# Side-chain swaps in a minibinder against muconolactone delta-isomerase

The target is muconolactone delta-isomerase, an enzyme of microbial aromatic compound breakdown. The site is mostly helical, mixing acidic side chains with small and hydrophobic ones beside a loop and a strand.

Target sequence: MPHEYLVNIHIQVPASLPPSELDELRRRERDTAQHLAATGHLVRLWRVPGEWANWGLWRAENETELEALLSTLPLRPFMRITVHPTGPHPSDPLATGQ

Starting binder, 89 residues: HVPTEAELEAREAELYAQRRALLARIEKARKAEKKVHRRENAKAKKAGKPPVQFDYRNSPRLAPLYAEYRTLFQRELVVFDQLDALRAQ

A model of the two together, with the target as the first chain:
């Protein structure tokens, strides 16, 4: 049964990175995220206002798979990532009865 | 030969299965590598050096496995895009 993880990602690219290379990385990042979403691994994504950062709800079998999936992101070399495992909560408004 | 939707779906499933099998190899290797890493940090502490954070990119065993994982994932992405294009017609 897959587990869920709240993942916080902050991105900082070096100033020396050419803008055309950054644009290509961003395009590939979007394509990768779409595939991760279509395969059920990236469930939700929230932007952190005012920062190049996000929170994501990820599904993976374990933290090793999560790390492997995160490694597929083109911008991974420029990411600071923190991972917070989550589980079902009896007071979750969406999880009552089913 | 232009692949059918069914042929692309079969290729996508095969690539996914290969990537899952590779993940199992990564899990085994990672467990062994973390054990080695813990021993190396213990030696570093004894020598008065700070511990180093575990990073698969610095492991000669793990780095190639993660690279192979990314390659399989990229092949899946190509097939996924081909299916999207075909289904949009």
């Amino acid at each position: 049964m897959p587990h869920e993880y709240l993942v916080n990602i902050h991105i900082q690219v070096p100033a020396s990175l050419p803008p055309s290379e950054l644009d290509e990385l961003r395009r590939r990042e979007r394509d990768t995220a779409q595939h991760l979403a279509a395969t059920g691994h990236l469930v939700r994504l929230w932007r952190v206002p005012g920062e190049w950062a996000n929170w994501g709800l990820w599904r993976a079998e374990n933290e090793t798979e999560l790390e492997a999936l995160l490694s597929t992101l083109p911008l991974r070399p420029f990411m600071r990532i923190t991972v917070h495992p989550t589980g079902p909560h009896p007071s979750d408004p969406l999880a009552t009865g089913q | 030969h232009v692949p059918t939707e069914a042929e692309l779906e079969a290729r996508e499933a095969e690539l996914y299965a290969q990537r899952r099998a590779l993940l199992a190899r990564i899990e085994k290797a990672r467990k062994a590598e973390k054990k080695v890493h813990r021993r190396e940090n213990a030696k570093a502490k004894k020598a008065g050096k700070p511990p180093v954070q575990f990073d698969y990119r610095n492991s000669p065993r793990l780095a190639p496995l993660y690279a192979e994982y990314r390659t399989l994932f990229q092949r899946e992405l190509v097939v996924f895009d081909q299916l999207d294009a075909l289904r949009a017609q």

All structures and binding outcomes here were computed, not measured.

The binder met the target through two helices and their connecting loop. Each variant was built on the running best and compared with it. Swapped residues are always the binder's, and the partners they touch are the target's.

## Q74S+E76L+L77N+F80V

Leu77 lay against target Asp31 and His35, and Phe80 against His35 and Ala38. Gln74 grazed Thr32, and Glu76 grazed His35. These swaps yielded a looser predicted binder. Of the replacements, only Asn77 held a contact, with His35. Smaller side chains probably left this helix poorly covered.

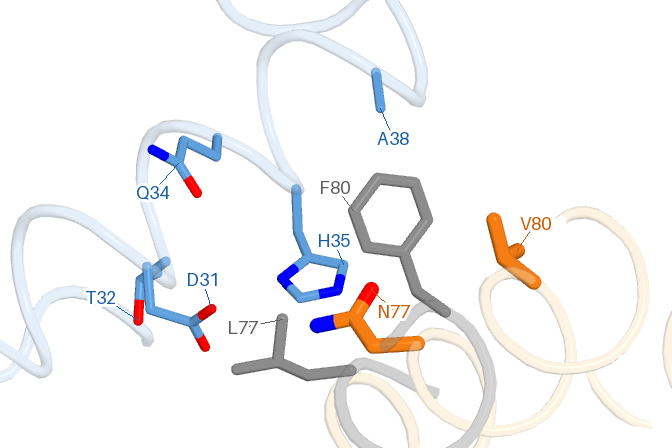
L77N+F80V near target Asp31, His35 and Ala38, with old side chains gray, new ones orange and target residues blue. The close-ups each come from a single predicted structure, whose polar contacts are dashed; the discussion ignores those that don't recur across predictions.

## Y66M+R70Y+L77Y

Tyr66 hydrogen-bonded to target Glu67 and leaned on Ala68, Arg70 lay across Ser71 and Thr72, and Leu77 met Asp31 and His35. Predicted binding suffered badly. No reliable pose emerged, so no single swap could be blamed.

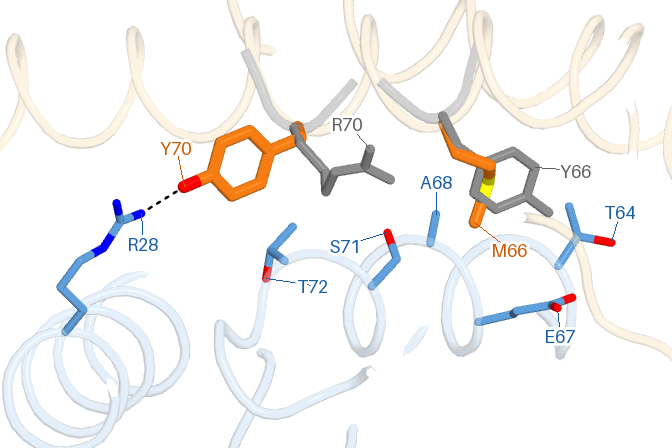
Y66M+R70Y near target Glu67, Ala68, Ser71 and Thr72.

## H37N+L77R

His37 had no lasting partner, while Leu77 rested on target Asp31 and His35. Predicted affinity worsened sharply. The binder could not be placed with confidence, leaving the cause unclear.

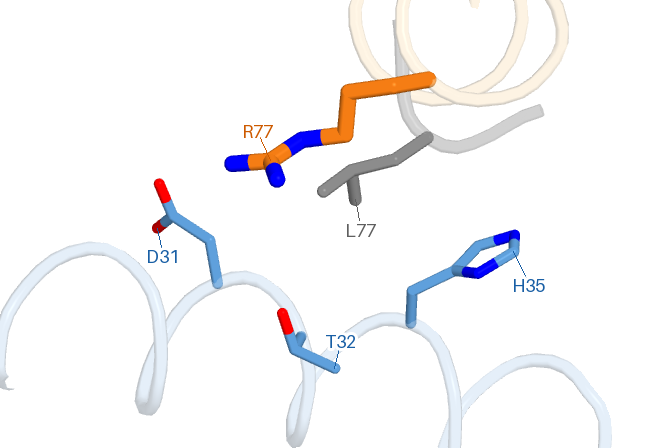
L77R overlaid on the earlier pose, near target Asp31, Thr32 and His35.

## A29L+Q74E

Ala29 was off the interface, and Gln74 only brushed target Thr32. Modelled binding held about level. Leu29 found no partner and Glu74 just reached Arg28, apparently too marginally for the opposite charges to help.

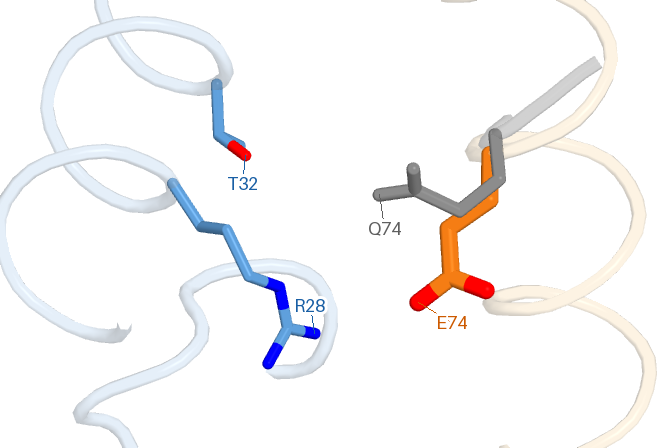
Q74E near target Arg28 and Thr32.

## Y66F+Y69F

Tyr66 sat on target Glu67 and Ala68, hydrogen-bonding to the former, and Tyr69 covered Ala68 and Thr72. With both hydroxyls removed, the predicted complex was tighter, and this became the running best.

Phe66 lost the hydrogen bond but added Ser71, while Phe69 added target Leu69. Plain rings may suit this fairly nonpolar patch, though neither swap was tested alone. Binder Arg19 also took over from Arg20 in pairing with target Glu65.

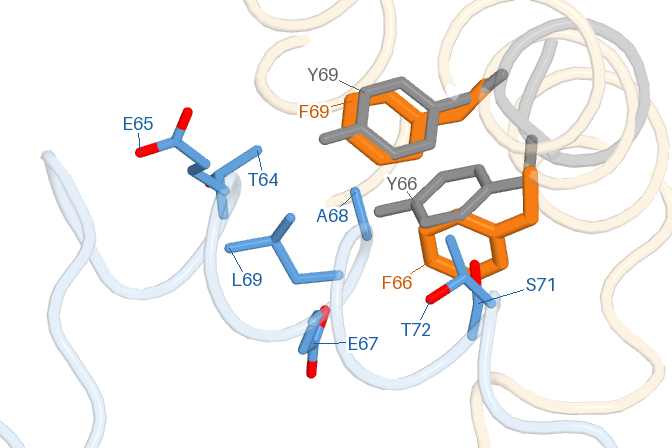
Y66F+Y69F near target Glu67, Ala68, Leu69, Ser71 and Thr72.

## R19S+R30K+R57A+F66Y

Arg19 and Arg30 formed salt bridges with target Glu65 and Glu67, respectively. Arg57 hydrogen-bonded to the Pro77 backbone, and Phe66 covered Glu67, Ala68 and Ser71. This set yielded a far looser predicted binder, with no dependable pose. Disturbing so many contacts together may have been too much.

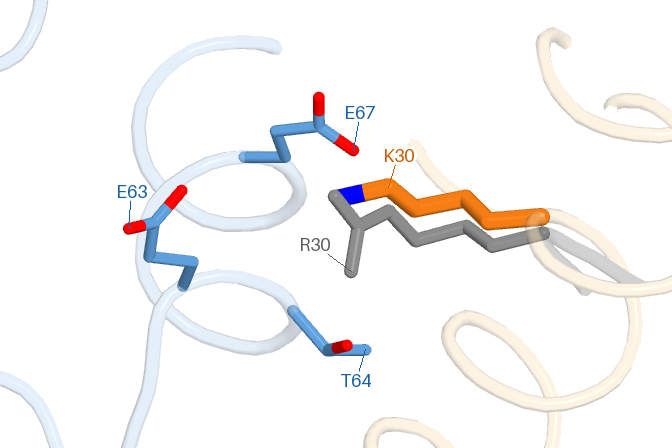
R30K overlaid on the earlier pose, near target Thr64 and Glu67.

## R70Q+L77K+F80M

Arg70 touched target Ser71 and Thr72, Leu77 touched His35, and Phe80 touched Ala38 and Thr39. Computed binding suffered heavily, and the placement became uncertain. Changes spread along the binder's second helix plausibly weakened its packing.

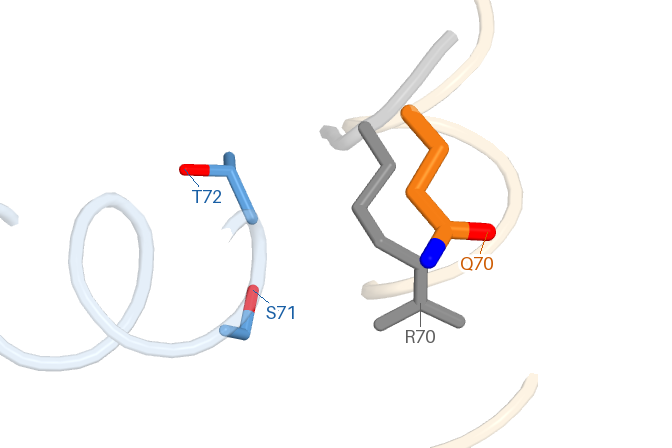
R70Q overlaid on the earlier pose, near target Ser71 and Thr72.

## R19L+F66S

Arg19 engaged target His41 and Glu65, while Phe66 covered Glu67, Ala68 and Ser71. Predicted affinity fell steeply, without a credible pose. Serine cannot fill a ring's space, which may explain it, although the arginine's contribution was not separated.

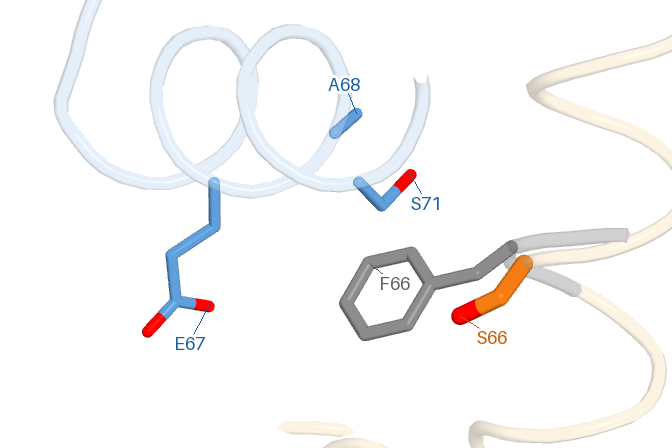
F66S overlaid on the earlier pose, near target Glu67, Ala68 and Ser71.

## A32P+Q74A+L77R

Ala32 and Gln74 had no persistent partners, and Leu77 touched target His35. Predicted binding improved, and all three swaps were carried forward.

Arg77 kept His35 and hydrogen-bonded to Thr32, while binder Phe73 picked up His35 and Leu69. Pro32 and Ala74 stayed clear of the target. Arginine can pack with its stem and donate hydrogen bonds with its tip, making it a plausible contributor. However, it had fared badly alongside H37N, so context evidently mattered.

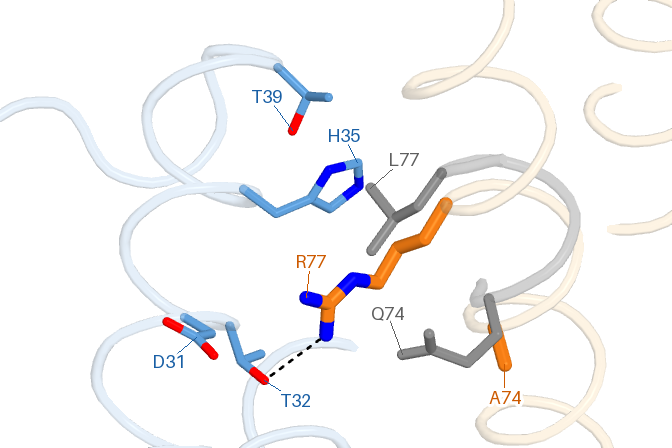
L77R+Q74A near target Asp31, Thr32 and His35.

## R57N+R77E

Arg57 lay on target Pro77 and bonded to its backbone, despite the like charge of nearby Arg76. Arg77 engaged Thr32 and His35. With these swaps, the modelled complex was much weaker.

Asn57 lost its hold, and Glu77 kept only His35. Asparagine was probably too short, and glutamate may have been repelled by target Asp31.

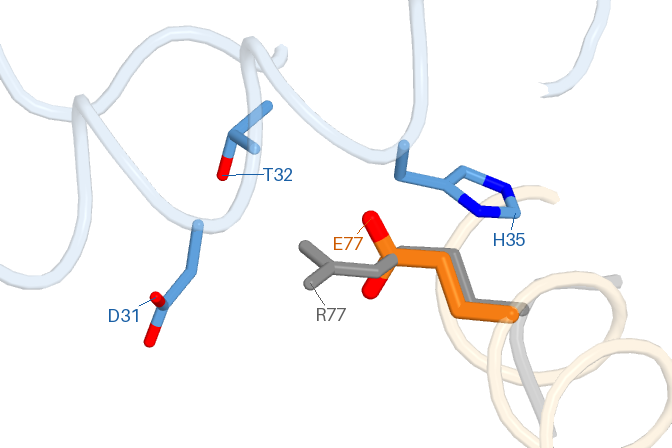
R77E near target Asp31, Thr32 and His35.

## F66Y+R70Y

Phe66 and Arg70 together spanned target Glu67, Ala68, Ser71 and Thr72. The double tyrosine yielded a much looser predicted binder with no trustworthy pose. The starting design had docked with Tyr66, so suspicion falls more on a rigid ring at 70.

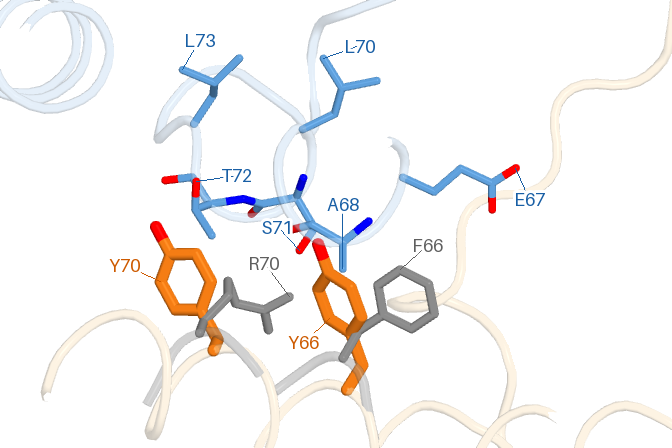
F66Y+R70Y overlaid on the earlier pose, near target Glu67, Ala68, Ser71 and Thr72.

## R30Q+K31E+R77Q+F80I

Arg30 hydrogen-bonded to target Thr64, Lys31 had no partner, Arg77 engaged Thr32 and His35, and Phe80 covered His35, Ala38 and Thr39. Predicted binding suffered.

Gln30 preserved its bond, but Gln77 lost Thr32 and Ile80 only skimmed Thr39. Reduced reach at 77 and 80 seems the likeliest cause.

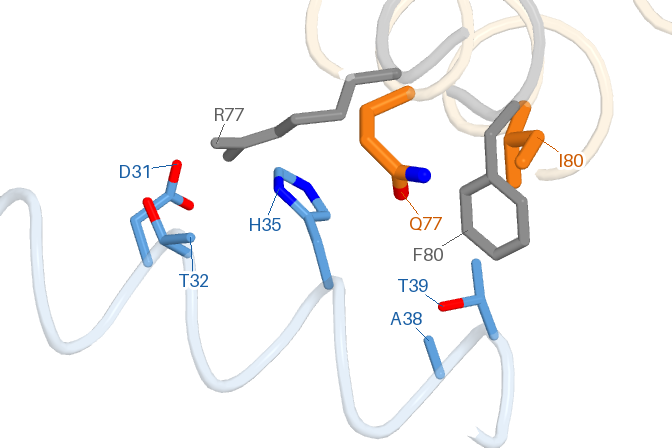
R77Q+F80I near target Thr32, His35, Ala38 and Thr39.

## Y16W+R20L

Tyr16 grazed target Glu61, and Arg20 no longer had a regular partner. Computed affinity dropped sharply, and no convincing pose remained. Such sparse contacts do not explain the loss.

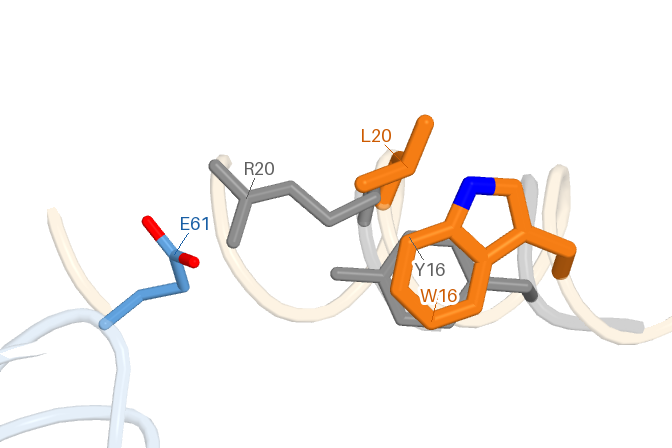
Y16W+R20L overlaid on the earlier pose, near target Glu61.

## Y16K+R19S+E27A+D81N

Tyr16 brushed target Glu61, Arg19 paired with Glu65, Glu27 hydrogen-bonded to Thr64, and Asp81 had no partner. Modelled binding improved, giving a new running best.

Ala27 still rested on Thr64, while Lys16, Ser19 and Asn81 made no stable contacts. Binder Gln53 and Arg77 gained hydrogen bonds to the backbones of target Ile81 and Asp31, respectively. The Glu65 salt bridge was evidently dispensable here. Shedding negative charge near an acidic surface may have helped, though no swap was isolated.

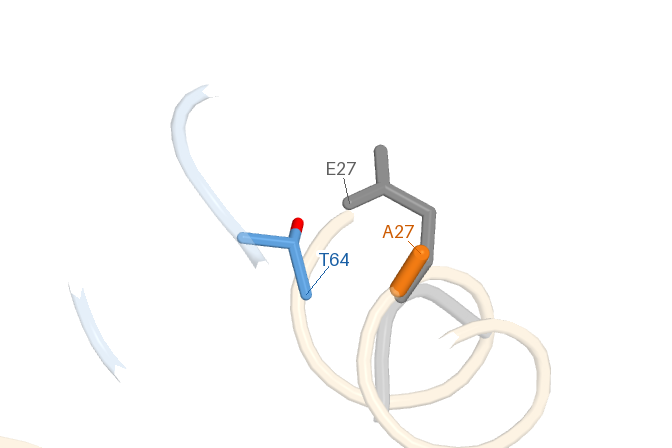
E27A beside target Thr64.

## H37N+D84A

Neither His37 nor Asp84 touched the target consistently. With both replaced, the predicted complex was essentially no different, and Asn37 and Ala84 also stayed off the interface. H37N was thus tolerated here, leaving its earlier result with L77R unexplained.

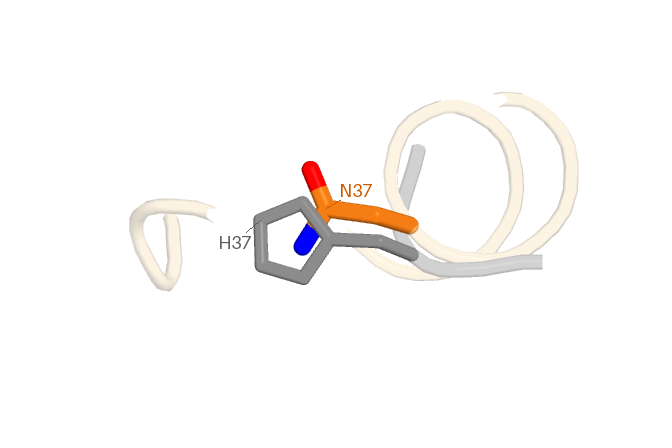
H37N, with no target residue close enough to draw.

## R70D+F73V+R77A+F80I

Arg70 lay on target Ser71 and Thr72, and Phe73 bridged His35, Leu36, Leu69 and Thr72. Arg77 and Phe80 lined the stretch from Asp31 to Thr39. These swaps yielded a far looser predicted binder in a different pose.

Asp70 paired with target Arg28, Val73 kept only His35, and Ala77 and Ile80 lost contact. The smaller side chains probably could not hold the original seating.

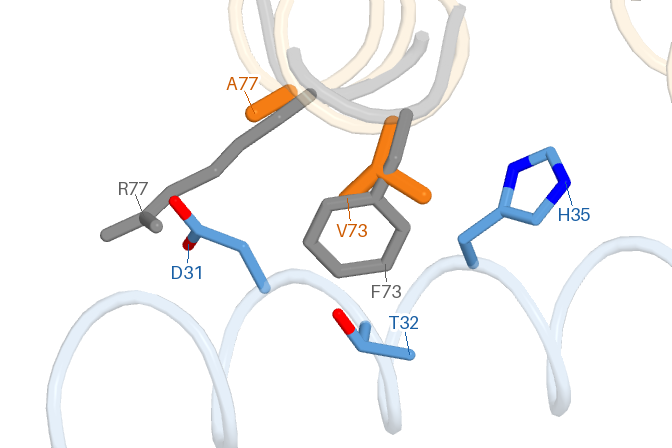
F73V+R77A near target Asp31, Thr32 and His35, with the old binder overlaid on the new pose.

## R30K+F66W+F69K+R70E

Arg30 paired with target Glu67, Phe66 covered Glu67 and Ala68, Phe69 covered Ala68, Leu69 and Thr72, and Arg70 touched Ser71 and Thr72. Predicted binding suffered severely, with no settled pose. Burying lysine on a nonpolar patch would be costly, but the other swaps may share the blame.

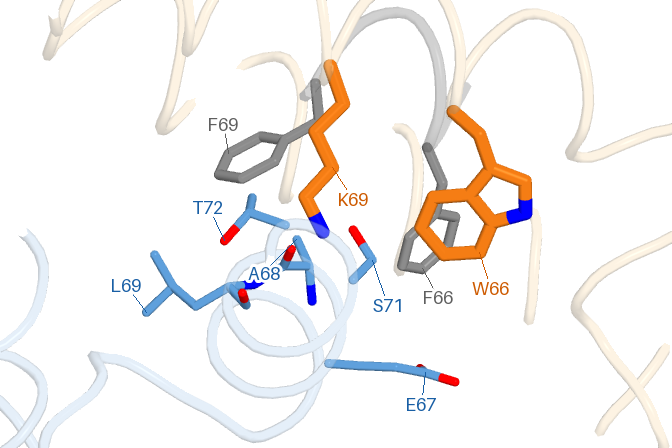
F69K+F66W overlaid on the earlier pose, near target Glu67, Ala68, Leu69 and Thr72.

## Y56R+F80H

Tyr56 rested on target Glu67 and Ser71, and Phe80 on His35, Ala38 and Thr39. Predicted affinity worsened. Arg56 hardly reached Glu67, and His80 kept only His35. Lost aromatic packing apparently outweighed a new salt bridge between binder Asp55 and target Arg76.

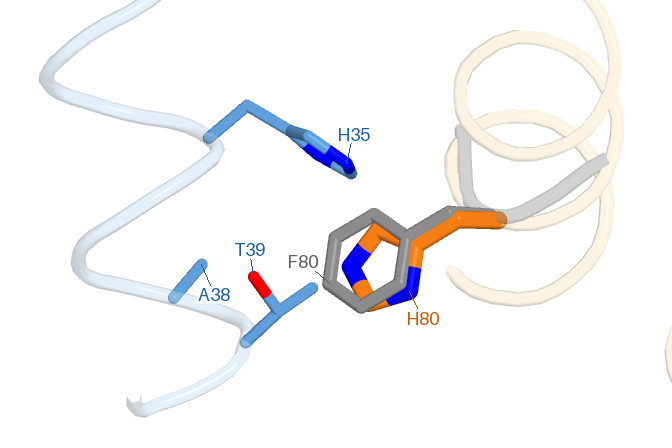
F80H near target His35, Ala38 and Thr39.

## What this target wants

The best design combined Y66F+Y69F, A32P+Q74A+L77R and Y16K+R19S+E27A+D81N. It was predicted to bind far better than the start, with a confidently modelled interface.

Final sequence: HVPTEAELEAREAELKAQSRALLARIAKARKPEKKVHRRENAKAKKAGKPPVQFDYRNSPRLAPLFAEFRTLFARERVVFNQLDALRAQ

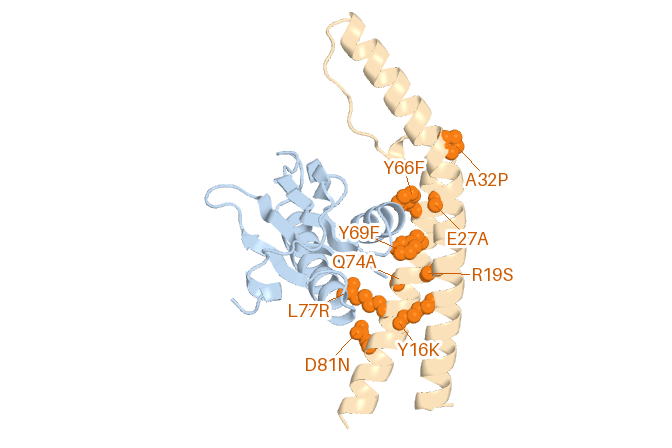
The final complex, with the target pale blue, the binder pale orange and side chains changed from the start as orange spheres.

The predictions favor phenylalanines along the binder's second helix: 66 and 69 around target Ala68, 73 between His35 and Leu69, and 80 over Ala38 and Thr39. They also favor long arginines, at 70 across target Ser71 and Thr72, and at 77, in the final context, bonding to Thr32 and the Asp31 backbone.

In the binder's first helix, the models support nonpolar Leu23, Ile26 and Ala27 around target Thr64, with Arg30 facing Glu67. In its loop, they support an aromatic at 56 and hydrogen bonding from Gln53 and Arg57 to the target backbone.

The predictions argue against shrinking the rings, putting charge at binder position 69, replacing Arg70 or placing an acid at 77. These swaps all came in groups, so the overall pattern is firmer than the verdict on any one residue.